The starting design was a 65-residue minibinder that laid two helices against an NADPH-dependent FMN reductase-like domain-containing protein from Cytophagales.

Target sequence: MNIAIISASIREGRETHKVSEELCRRLRKQENINPSLIDLKEYALPLFEALYSEENASEATSKLRRYLHEADAMIFVSPEYNGSYTAALKNMTDGFSKAHFSGKPIGVVSVSSGSLGGMRAAQLMQQLVLALRGYPIPQMLLVPDVDQKFSDEGELLDQAFGKNIALFLEQFLWFTEAITAKKQQEKELIS

Starting binder: DEDAEIRQMIRVLKGVLKWLNQNGQADSPQYQFLKQYRMRLAAELGEEYDDDGDDDAFLAFLAKF

Co-folded model of the target and the binder:
């Protein structure tokens, strides 16, 4: 099972990417799970004006398109900026056709230095998942006080919060497997 | 065909919701969340919500996990 983790913060000094890395490390320990960490800071996507062309595409855009196409499921990881997810996340989801997201289970993770863990960004990301025709995973992960939860090297310092991360991944994998099994059943009945 | 994709999504959600109900989770936030999304998708097609299930084979598949 291929899982794309979209790390959607592109600023210097970002803490969000540490959360994305922790999710990736944990998923790599799961049997038959192949996570890919997609750091949007590395892709320099042009600001959306039209769907990104497959012809004359940059190497970065072509690589990202393959990751999105090959993903069976996704996790969006975004800080809360002005009550919402990042412009980088919106730009990526606008620049690639809906077919890259449609019919895929998509979990959402919000990150904040504040005590509410970016709840508004998480709720808006769930609405984005529906608009993309993804299957929203009901269990979200809200990461409050992120600057106190991870070391400078990206190690999780808050062991109690490790249980929240574990619950999110457990629910994400369960719903992803249930949705994938039903999609496979539907394909077999049609063929 | 966008309508065909929406109909497939509705059928998939119906199967997952039926499993949650049969496992005593019909009052869970997860169930209510997915039920609301299924209803929203049905409304986009101009259709009434239908919770009749023909997913016994799918539920038997899930029981292997």
């Amino acid at each position: 099972m291929n899982i794309a983790i979209i790390s959607a913060s592109i600023r210097e000094g970002r803490e969000t990417h540490k959360v994305s890395e922790e999710l990736c490390r944990r998923l790599r320990k799961q049997e038959n799970i192949n996570p890919s960490l997609i750091d949007l800071k590395e892709y320099a996507l042009p600001l959306f004006e039209a769907l990104y062309s497959e012809e004359n595409a940059s190497e970065a855009t072509s690589k990202l398109r393959r990751y999105l196409h090959e993903a069976d499921a996704m996790i969006f990881v975004s800080p809360e900026y002005n009550g919402s997810y990042t412009a980088a996340l919106k730009n990526m989801t606008d620049g690639f056709s809906k077919a890259h997201f449609s019919g895929k289970p998509i979990g959402v993770v919000s990150v904040s230095s504040g005590s509410l863990g970016g709840m508004r960004a998480a709720q808006l990301m769930q609405q984005l998942v529906l608009a993309l025709r993804g299957y929203p995973i009901p269990q979200m992960l809200l990461v409050p006080d992120v600057d106190q939860k991870f070391s400078d090297e990206g190690e999780l310092l808050d062991q109690a919060f490790g249980k929240n991360i574990a619950l999110f991944l457990e629910q994400f994998l369960w719903f992803t497997e249930a949705i994938t099994a039903k999609k496979q059943q539907e394909k077999e009945l049609i063929s | 065909d966008e309508d065909a994709e929406i109909r497939q999504m509705i059928r998939v959600l119906k199967g997952v919701l039926k499993w949650l109900n049969q496992n005593g989770q019909a009052d869970s936030p997860q169930y209510q969340f997915l039920k609301q999304y299924r209803m929203r998708l049905a409304a986009e097609l101009g259709e009434e919500y239908d919770d009749d299930g023909d997913d016994d084979a799918f539920l038997a598949f899930l029981a292997k996990f």

Binder helix 1 ran from target Arg133 and Tyr135 to the target helix bearing Trp174, Phe175 and Glu186. Helix 2 covered the target loop around Pro136 and Pro138. Throughout, residues numbered above 65 are the target's, and the rest are the binder's. Nothing was measured in a laboratory; every structure and every effect was a computed prediction.

## Variant 1

In Val12→Ile + Gln30→Met + Glu48→Asp, the valine had rested against target Tyr135, Ile179, Lys182 and Lys183, and the glutamine against Pro138 and Phe175. Glu48 had no lasting partner. Taken as a set, the mutations were predicted to disfavor binding, and the starting design stayed. The variant could not be placed reliably, leaving the cause unclear.

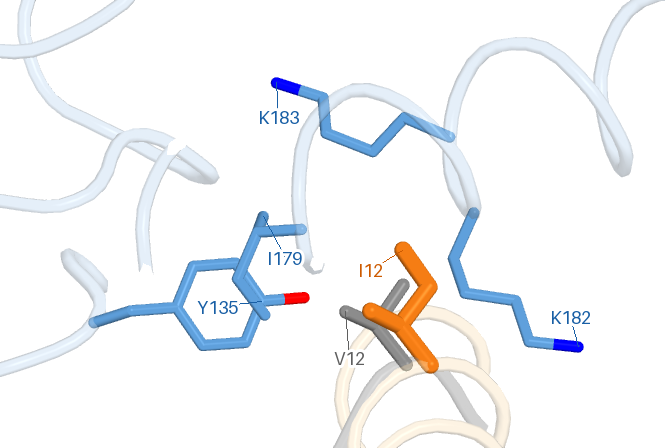
Val12→Ile, with the old side chain gray, the new one orange, and target Tyr135, Ile179, Lys182 and Lys183 blue. Dashes in these pictures mark polar contacts in a single prediction; only those that persist from model to model count as bonds in the text.

## Variant 2

Met9→Trp + Arg40→Tyr replaced a methionine lying on target Arg133 and Tyr135, and an arginine that touched Leu130 and hydrogen-bonded to Gln127. With both in place, predicted binding fell sharply, and the pair was dropped. No dependable pose emerged; either aromatic ring may have fitted poorly.

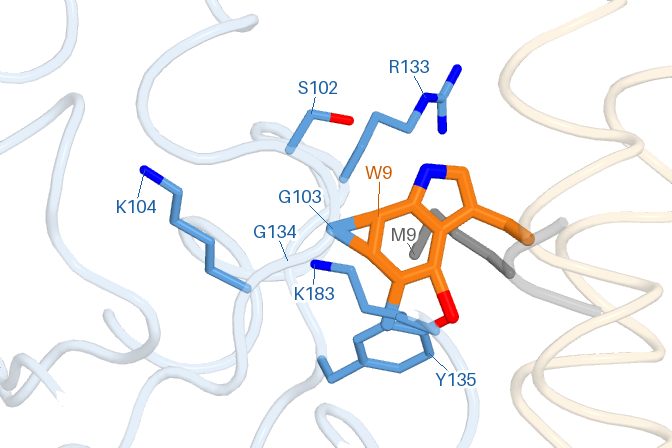
Met9→Trp near target Arg133, Gly134 and Tyr135.

## Variant 3

Leu20→Met changed a helix 1 contact with target Trp174. Judged against the running best, it conferred improved predicted binding and was kept. Met20 reached both Trp174 and Phe175, probably because its longer, flexible, nonpolar chain could follow both rings. Elsewhere, Gln30 gained a hydrogen bond to target Gln139, while Arg40 eased off Leu130.

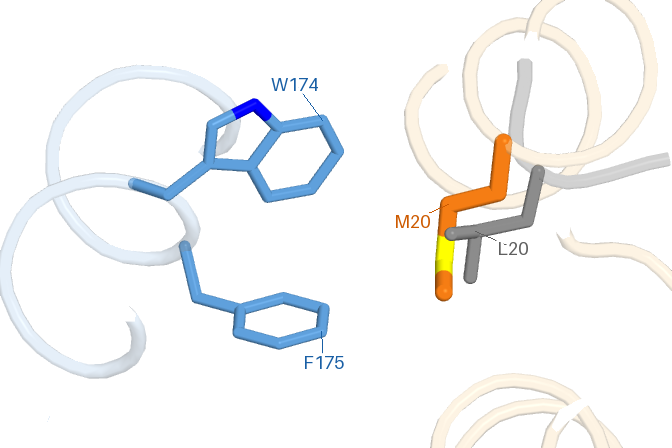
Leu20→Met beside target Trp174 and Phe175.

## Variant 4

Gln8→Arg + Val12→Ile + Gln30→Met + Leu34→Gln repeated two mutations from variant 1. Gln8 had grazed target Tyr135 and Glu186, and Leu34 had lain on Pro138 and Phe175. The predicted outcome for engagement of the target was an improvement, and all four were carried forward.

Gln34 hydrogen-bonded to the backbone of target Pro136, which a leucine side chain cannot do, and still touched Phe175. Met30 covered Pro138 and Phe175, Ile12 exchanged Tyr135 for Glu186, and Arg8 had no stable partner. Met9 gained a backbone hydrogen bond with Tyr135, and Leu13 reached Phe175. Gln34 may have anchored the target loop, but its contribution was not isolated.

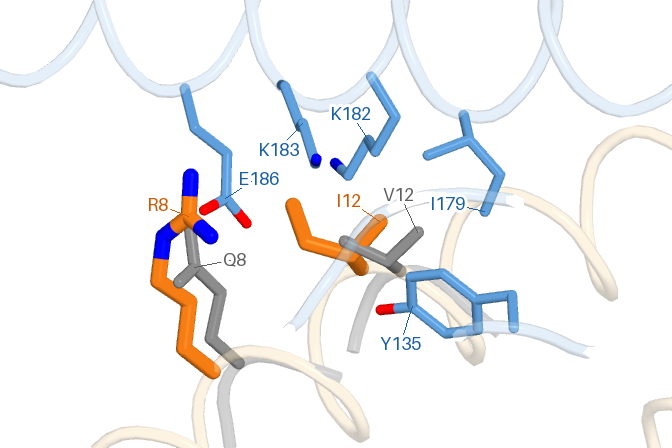
Val12→Ile and Gln8→Arg with target Tyr135, Ile179, Lys182, Lys183 and Glu186.

## Variant 5

Ile12→Gln + Val16→Phe altered two residues facing the target helix, where both touched Ile179 and Val16 also met Phe175 and Ala178. The modeling suggested much looser binding, and neither was kept. No trustworthy pose was found. A buried amide or a crowded phenyl ring could each have spoiled this nonpolar seam.

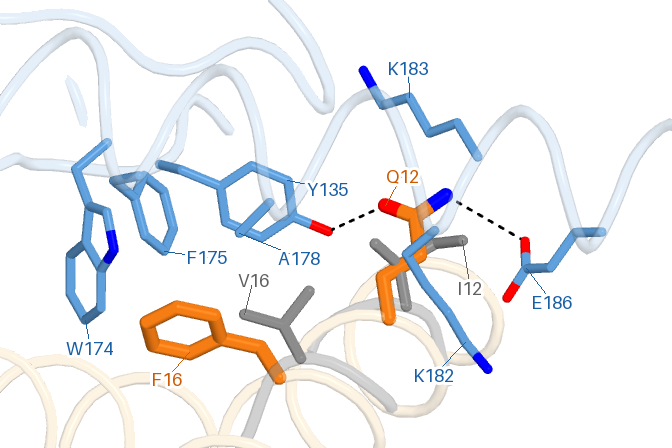
Ile12→Gln and Val16→Phe with target Phe175, Ala178, Lys182 and Lys183.

## Variant 6

Trp19→Ala + Pro29→Glu removed a ring lying on target Trp174 and Ala178, and a proline that skimmed Pro138. Taken together, they were predicted to favor binding and were retained. Glu29 leaned on Pro138 and hydrogen-bonded to Gln139, while Met30 and Phe33 reached Ile137. Ala19 made no lasting contact, so closer seating of helix 2 may have outweighed the lost ring.

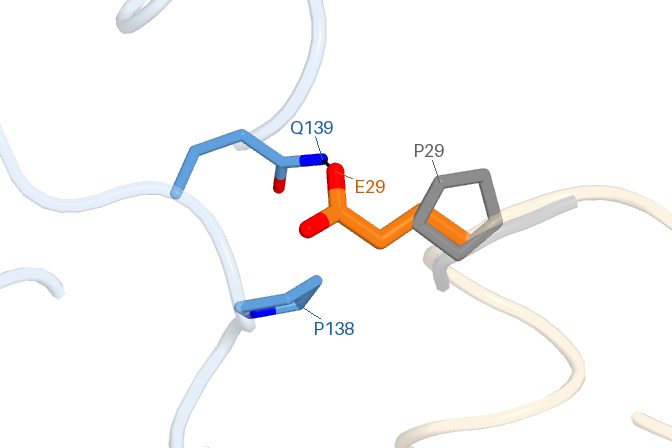
Pro29→Glu beside target Pro138 and Gln139.

## Variant 7

Lys14→Arg + Asn21→Phe + Arg38→Ala changed three residues without persistent target contacts. With these in place, predicted binding rose, giving a new running best. The replacements did not engage the target either, so the contacts did not explain the gain.

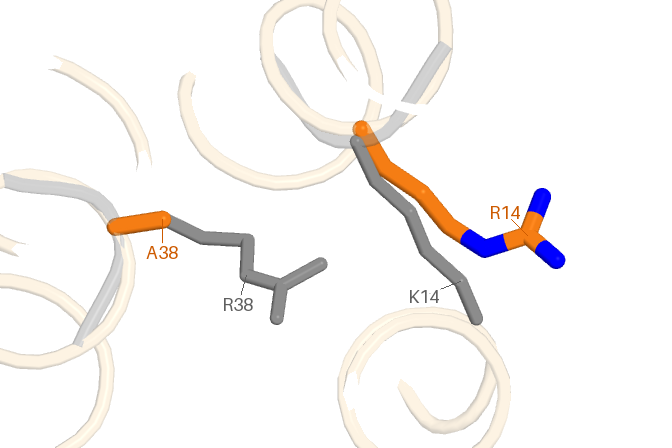
Lys14→Arg and Arg38→Ala, with no target residue near enough to draw.

## Variant 8

Ile6→Leu + Arg8→Glu + Met9→Arg + Phe33→Tyr involved both helices. Ile6 and Met9 had rested on target Arg133, Arg8 by now formed a salt bridge with Glu186, and Phe33 covered Pro136, Ile137 and Pro138. Against the running best, the set conferred greatly diminished predicted binding and was discarded. The pose was uncertain, but repulsion was plausible, with Arg9 near Arg133 and Glu8 near Glu186.

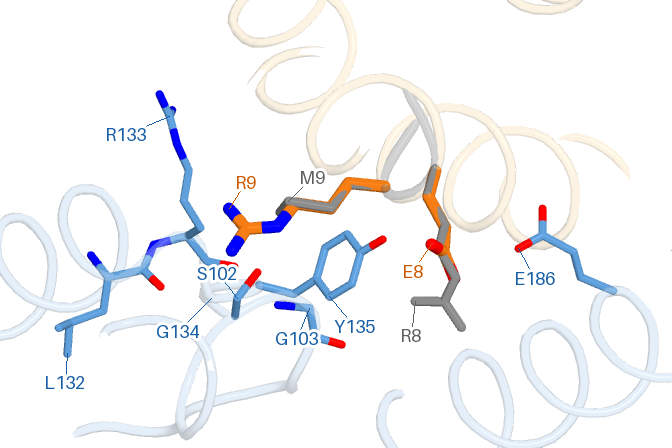
Met9→Arg and Arg8→Glu laid onto the earlier pose, near target Arg133, Tyr135 and Glu186.

## Variant 9

Ile12→Tyr + Leu13→Trp + Phe33→Val + Tyr37→His reshaped the central interface. Ile12 had faced the target helix, Leu13 had touched Tyr135 and Phe175, and both aromatics had covered the target loop, Tyr37 hydrogen-bonding to the Gly134 backbone. The computed outcome was a large loss, and the set was rejected. With no reliable pose, crowding on helix 1 and lost packing on helix 2 remained conjectures.

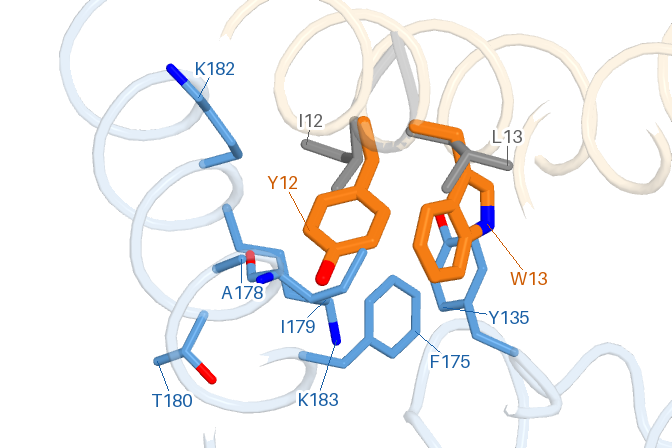
Ile12→Tyr and Leu13→Trp laid onto the earlier pose, near target Tyr135, Phe175 and Ile179.

## Variant 10

Arg8→Gln + Arg14→Lys + Met30→Gln + Gln34→Leu restored four starting residues. Arg8 had paired with target Glu186, Met30 and Gln34 had bridged the loop and Phe175, and Arg14 was unpartnered. The modeled complex suggested much looser binding, so the running best stood. The Arg8 salt bridge, the hydrogen bond to Pro136 and position 30's contact with Phe175 all disappeared, suggesting that they mattered collectively.

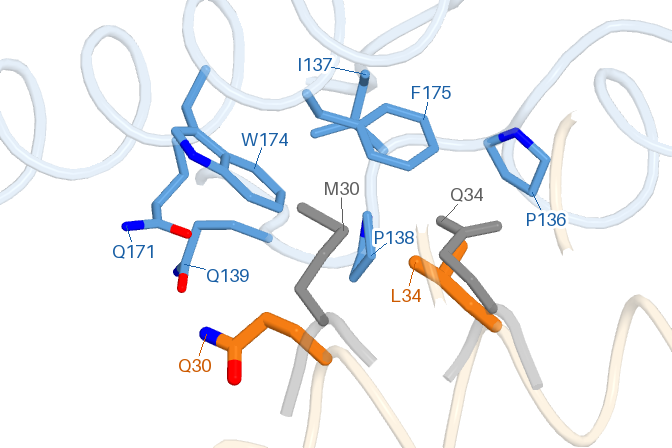
Met30→Gln and Gln34→Leu with target Pro136, Pro138 and Phe175.

## Variant 11

Met20→Gln replaced the residue on target Trp174 with a polar one of similar length. Taken on its own, it was predicted to disfavor binding strongly and was dropped. No credible pose remained. The aromatic surface probably needed a nonpolar partner, and reach alone did not suffice.

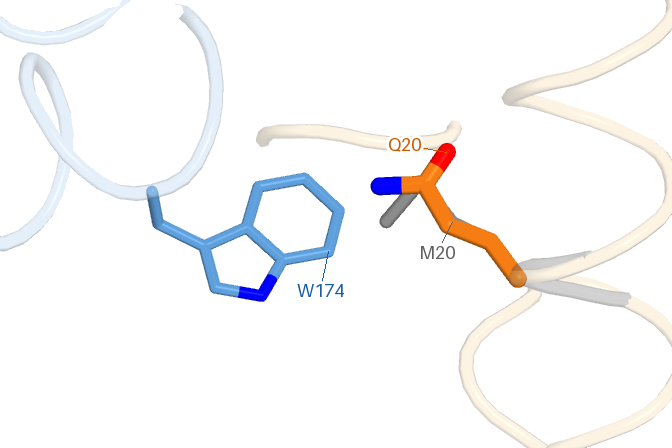
Met20→Gln laid onto the earlier pose, beside target Trp174.

## Variant 12

Arg11→Asn + Phe33→Trp changed a salt bridge to target Glu186 and the ring covering Pro136 through Pro138. With both in place, predicted binding fell steeply, and neither was retained. Asn11 hydrogen-bonded to Glu186 and Trp33 added Gln126, but Ile6, Leu13 and Val16 lost their contacts with Arg133, Phe175 and Ile179, respectively. The lost charge or larger ring may have unseated helix 1.

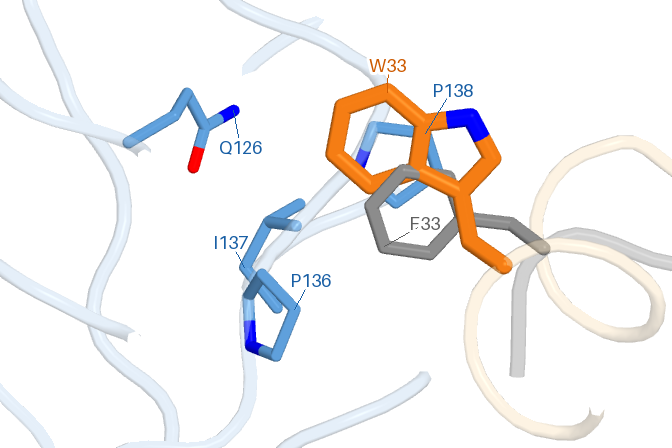
Phe33→Trp with target Gln126, Pro136, Ile137 and Pro138.

## Variant 13

In Ile6→Glu + Ile12→Val + Glu29→Ile + Arg40→Lys, the old residues had touched, respectively, target Arg133, the helix around Lys182, Pro138 and, faintly, Leu130. Judged against the running best, the set conferred far weaker predicted binding and was discarded. Glu6 formed a salt bridge with Arg133, but Glu2 lost its own, and Val12 no longer reached Lys182 or Glu186. Merely trading salt bridges probably could not offset the thinner packing.

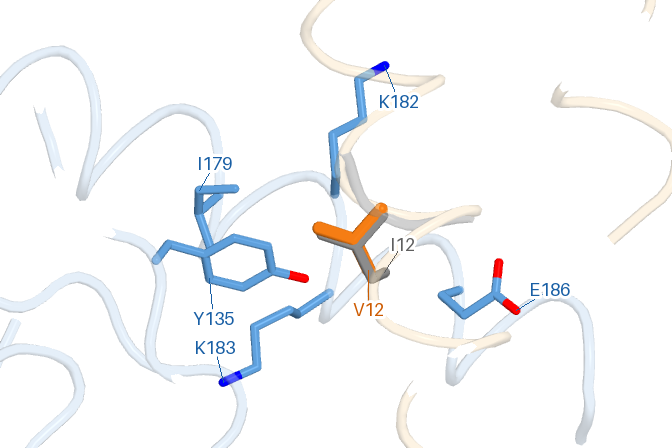
Ile12→Val with target Ile179, Lys182, Lys183 and Glu186.

## Variant 14

Ile6→Leu + Gly15→Asn + Met20→Trp + Glu29→Leu changed residues touching target Arg133, Lys182 (lightly), Trp174 and Pro138, respectively. The predicted outcome was essentially no change, and the running best stayed. Both leucines preserved the old contacts, Asn15 rested on Lys182, and Trp20 spread over Trp174, Phe175 and Ala178. These sites seemed tolerant, although opposing effects could have canceled.

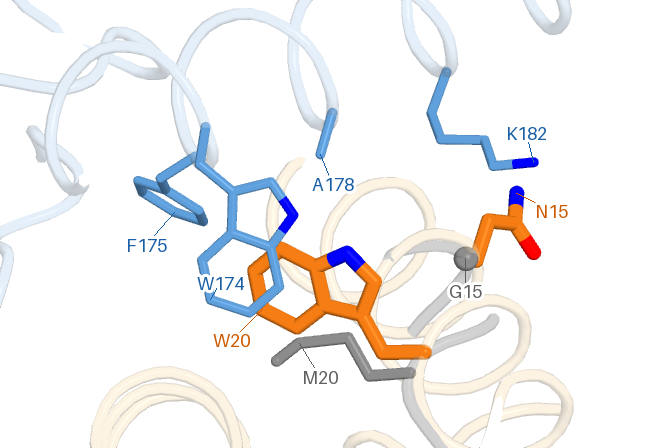
Met20→Trp and Gly15→Asn with target Trp174, Phe175, Ala178 and Lys182.

## Variant 15

Met30→Pro replaced a side chain spanning target Pro138 and Phe175. The modeled complex suggested much looser binding, and methionine was kept. Pro30 only brushed Pro138 and Gln171, and Glu29 slipped off Pro138. Proline was probably too short to reach Phe175 and may also have distorted helix 2.

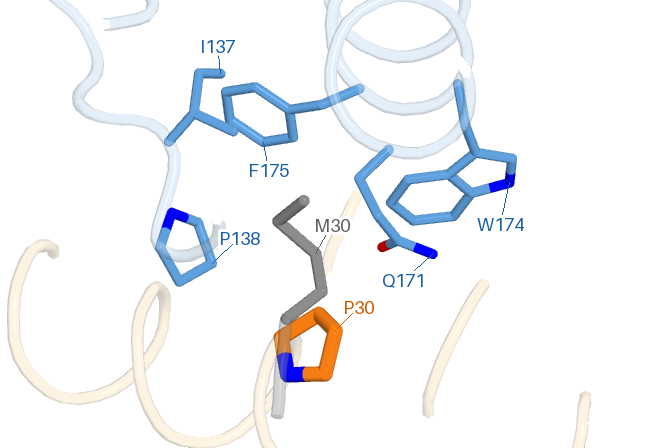
Met30→Pro with target Pro138, Gln171 and Phe175.

## Variant 16

Glu2→Asp + Met9→Arg + Phe33→Leu + Glu44→Gln altered the glutamates salt-bridged to target Arg133, the methionine against it, and the ring on the Pro136 loop. Taken together, they were predicted to disfavor binding heavily and were rejected. No pose could be trusted, but removing negative charge and adding positive charge around Arg133 was a plausible cause.

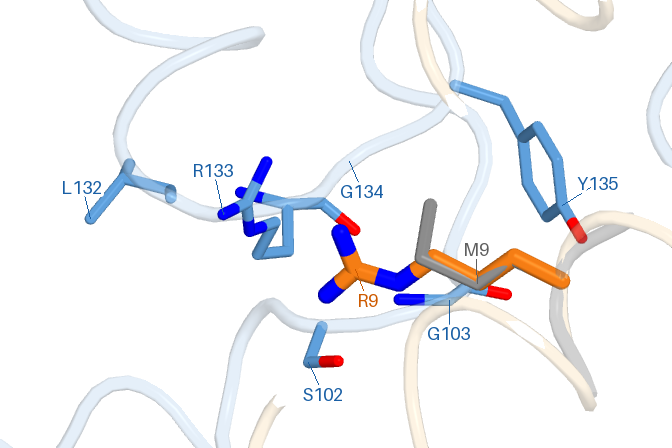
Met9→Arg laid onto the earlier pose, near target Arg133, Gly134 and Tyr135.

## What the predictions favored

The overall best was variant 7, which also carried the mutations of variants 3, 4 and 6. It was predicted to bind far better than the starting design.

Final binder: DEDAEIRRMIRILRGVLKAMFQNGQADSEMYQFQKQYAMRLAAELGEEYDDDGDDDAFLAFLAKF

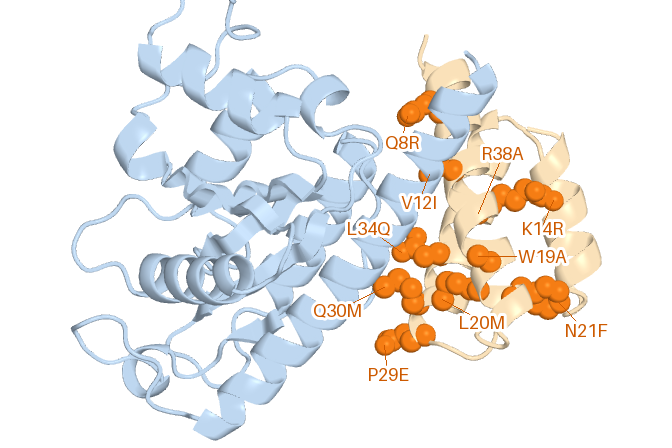
The final complex, with the target pale blue, the binder pale orange, and side chains that differ from the start as orange spheres.

Along the target helix, the predictions favored nonpolar binder side chains of moderate size: Ile12 and Val16 against Ile179, Leu13 and Met30 against Phe175, and Met20 against Trp174, where tryptophan was also tolerated alongside other mutations. On the target loop, they favored the rings of Phe33 and Tyr37, with Gln34 and Tyr37 hydrogen-bonding to the backbone and Met9 lying on Arg133 and Tyr135. Complementary charges framed this core, Glu2 and Glu44 meeting target Arg133, and Arg8 and Arg11 meeting Glu186.

The clearest things to avoid were polar glutamine at position 20 and proline at 30, each tested alone. Combined mutations also argued, less directly, against arginine or tryptophan at 9, bulky rings at 12, 13 and 16, replacing Phe33, and removing the flanking charges.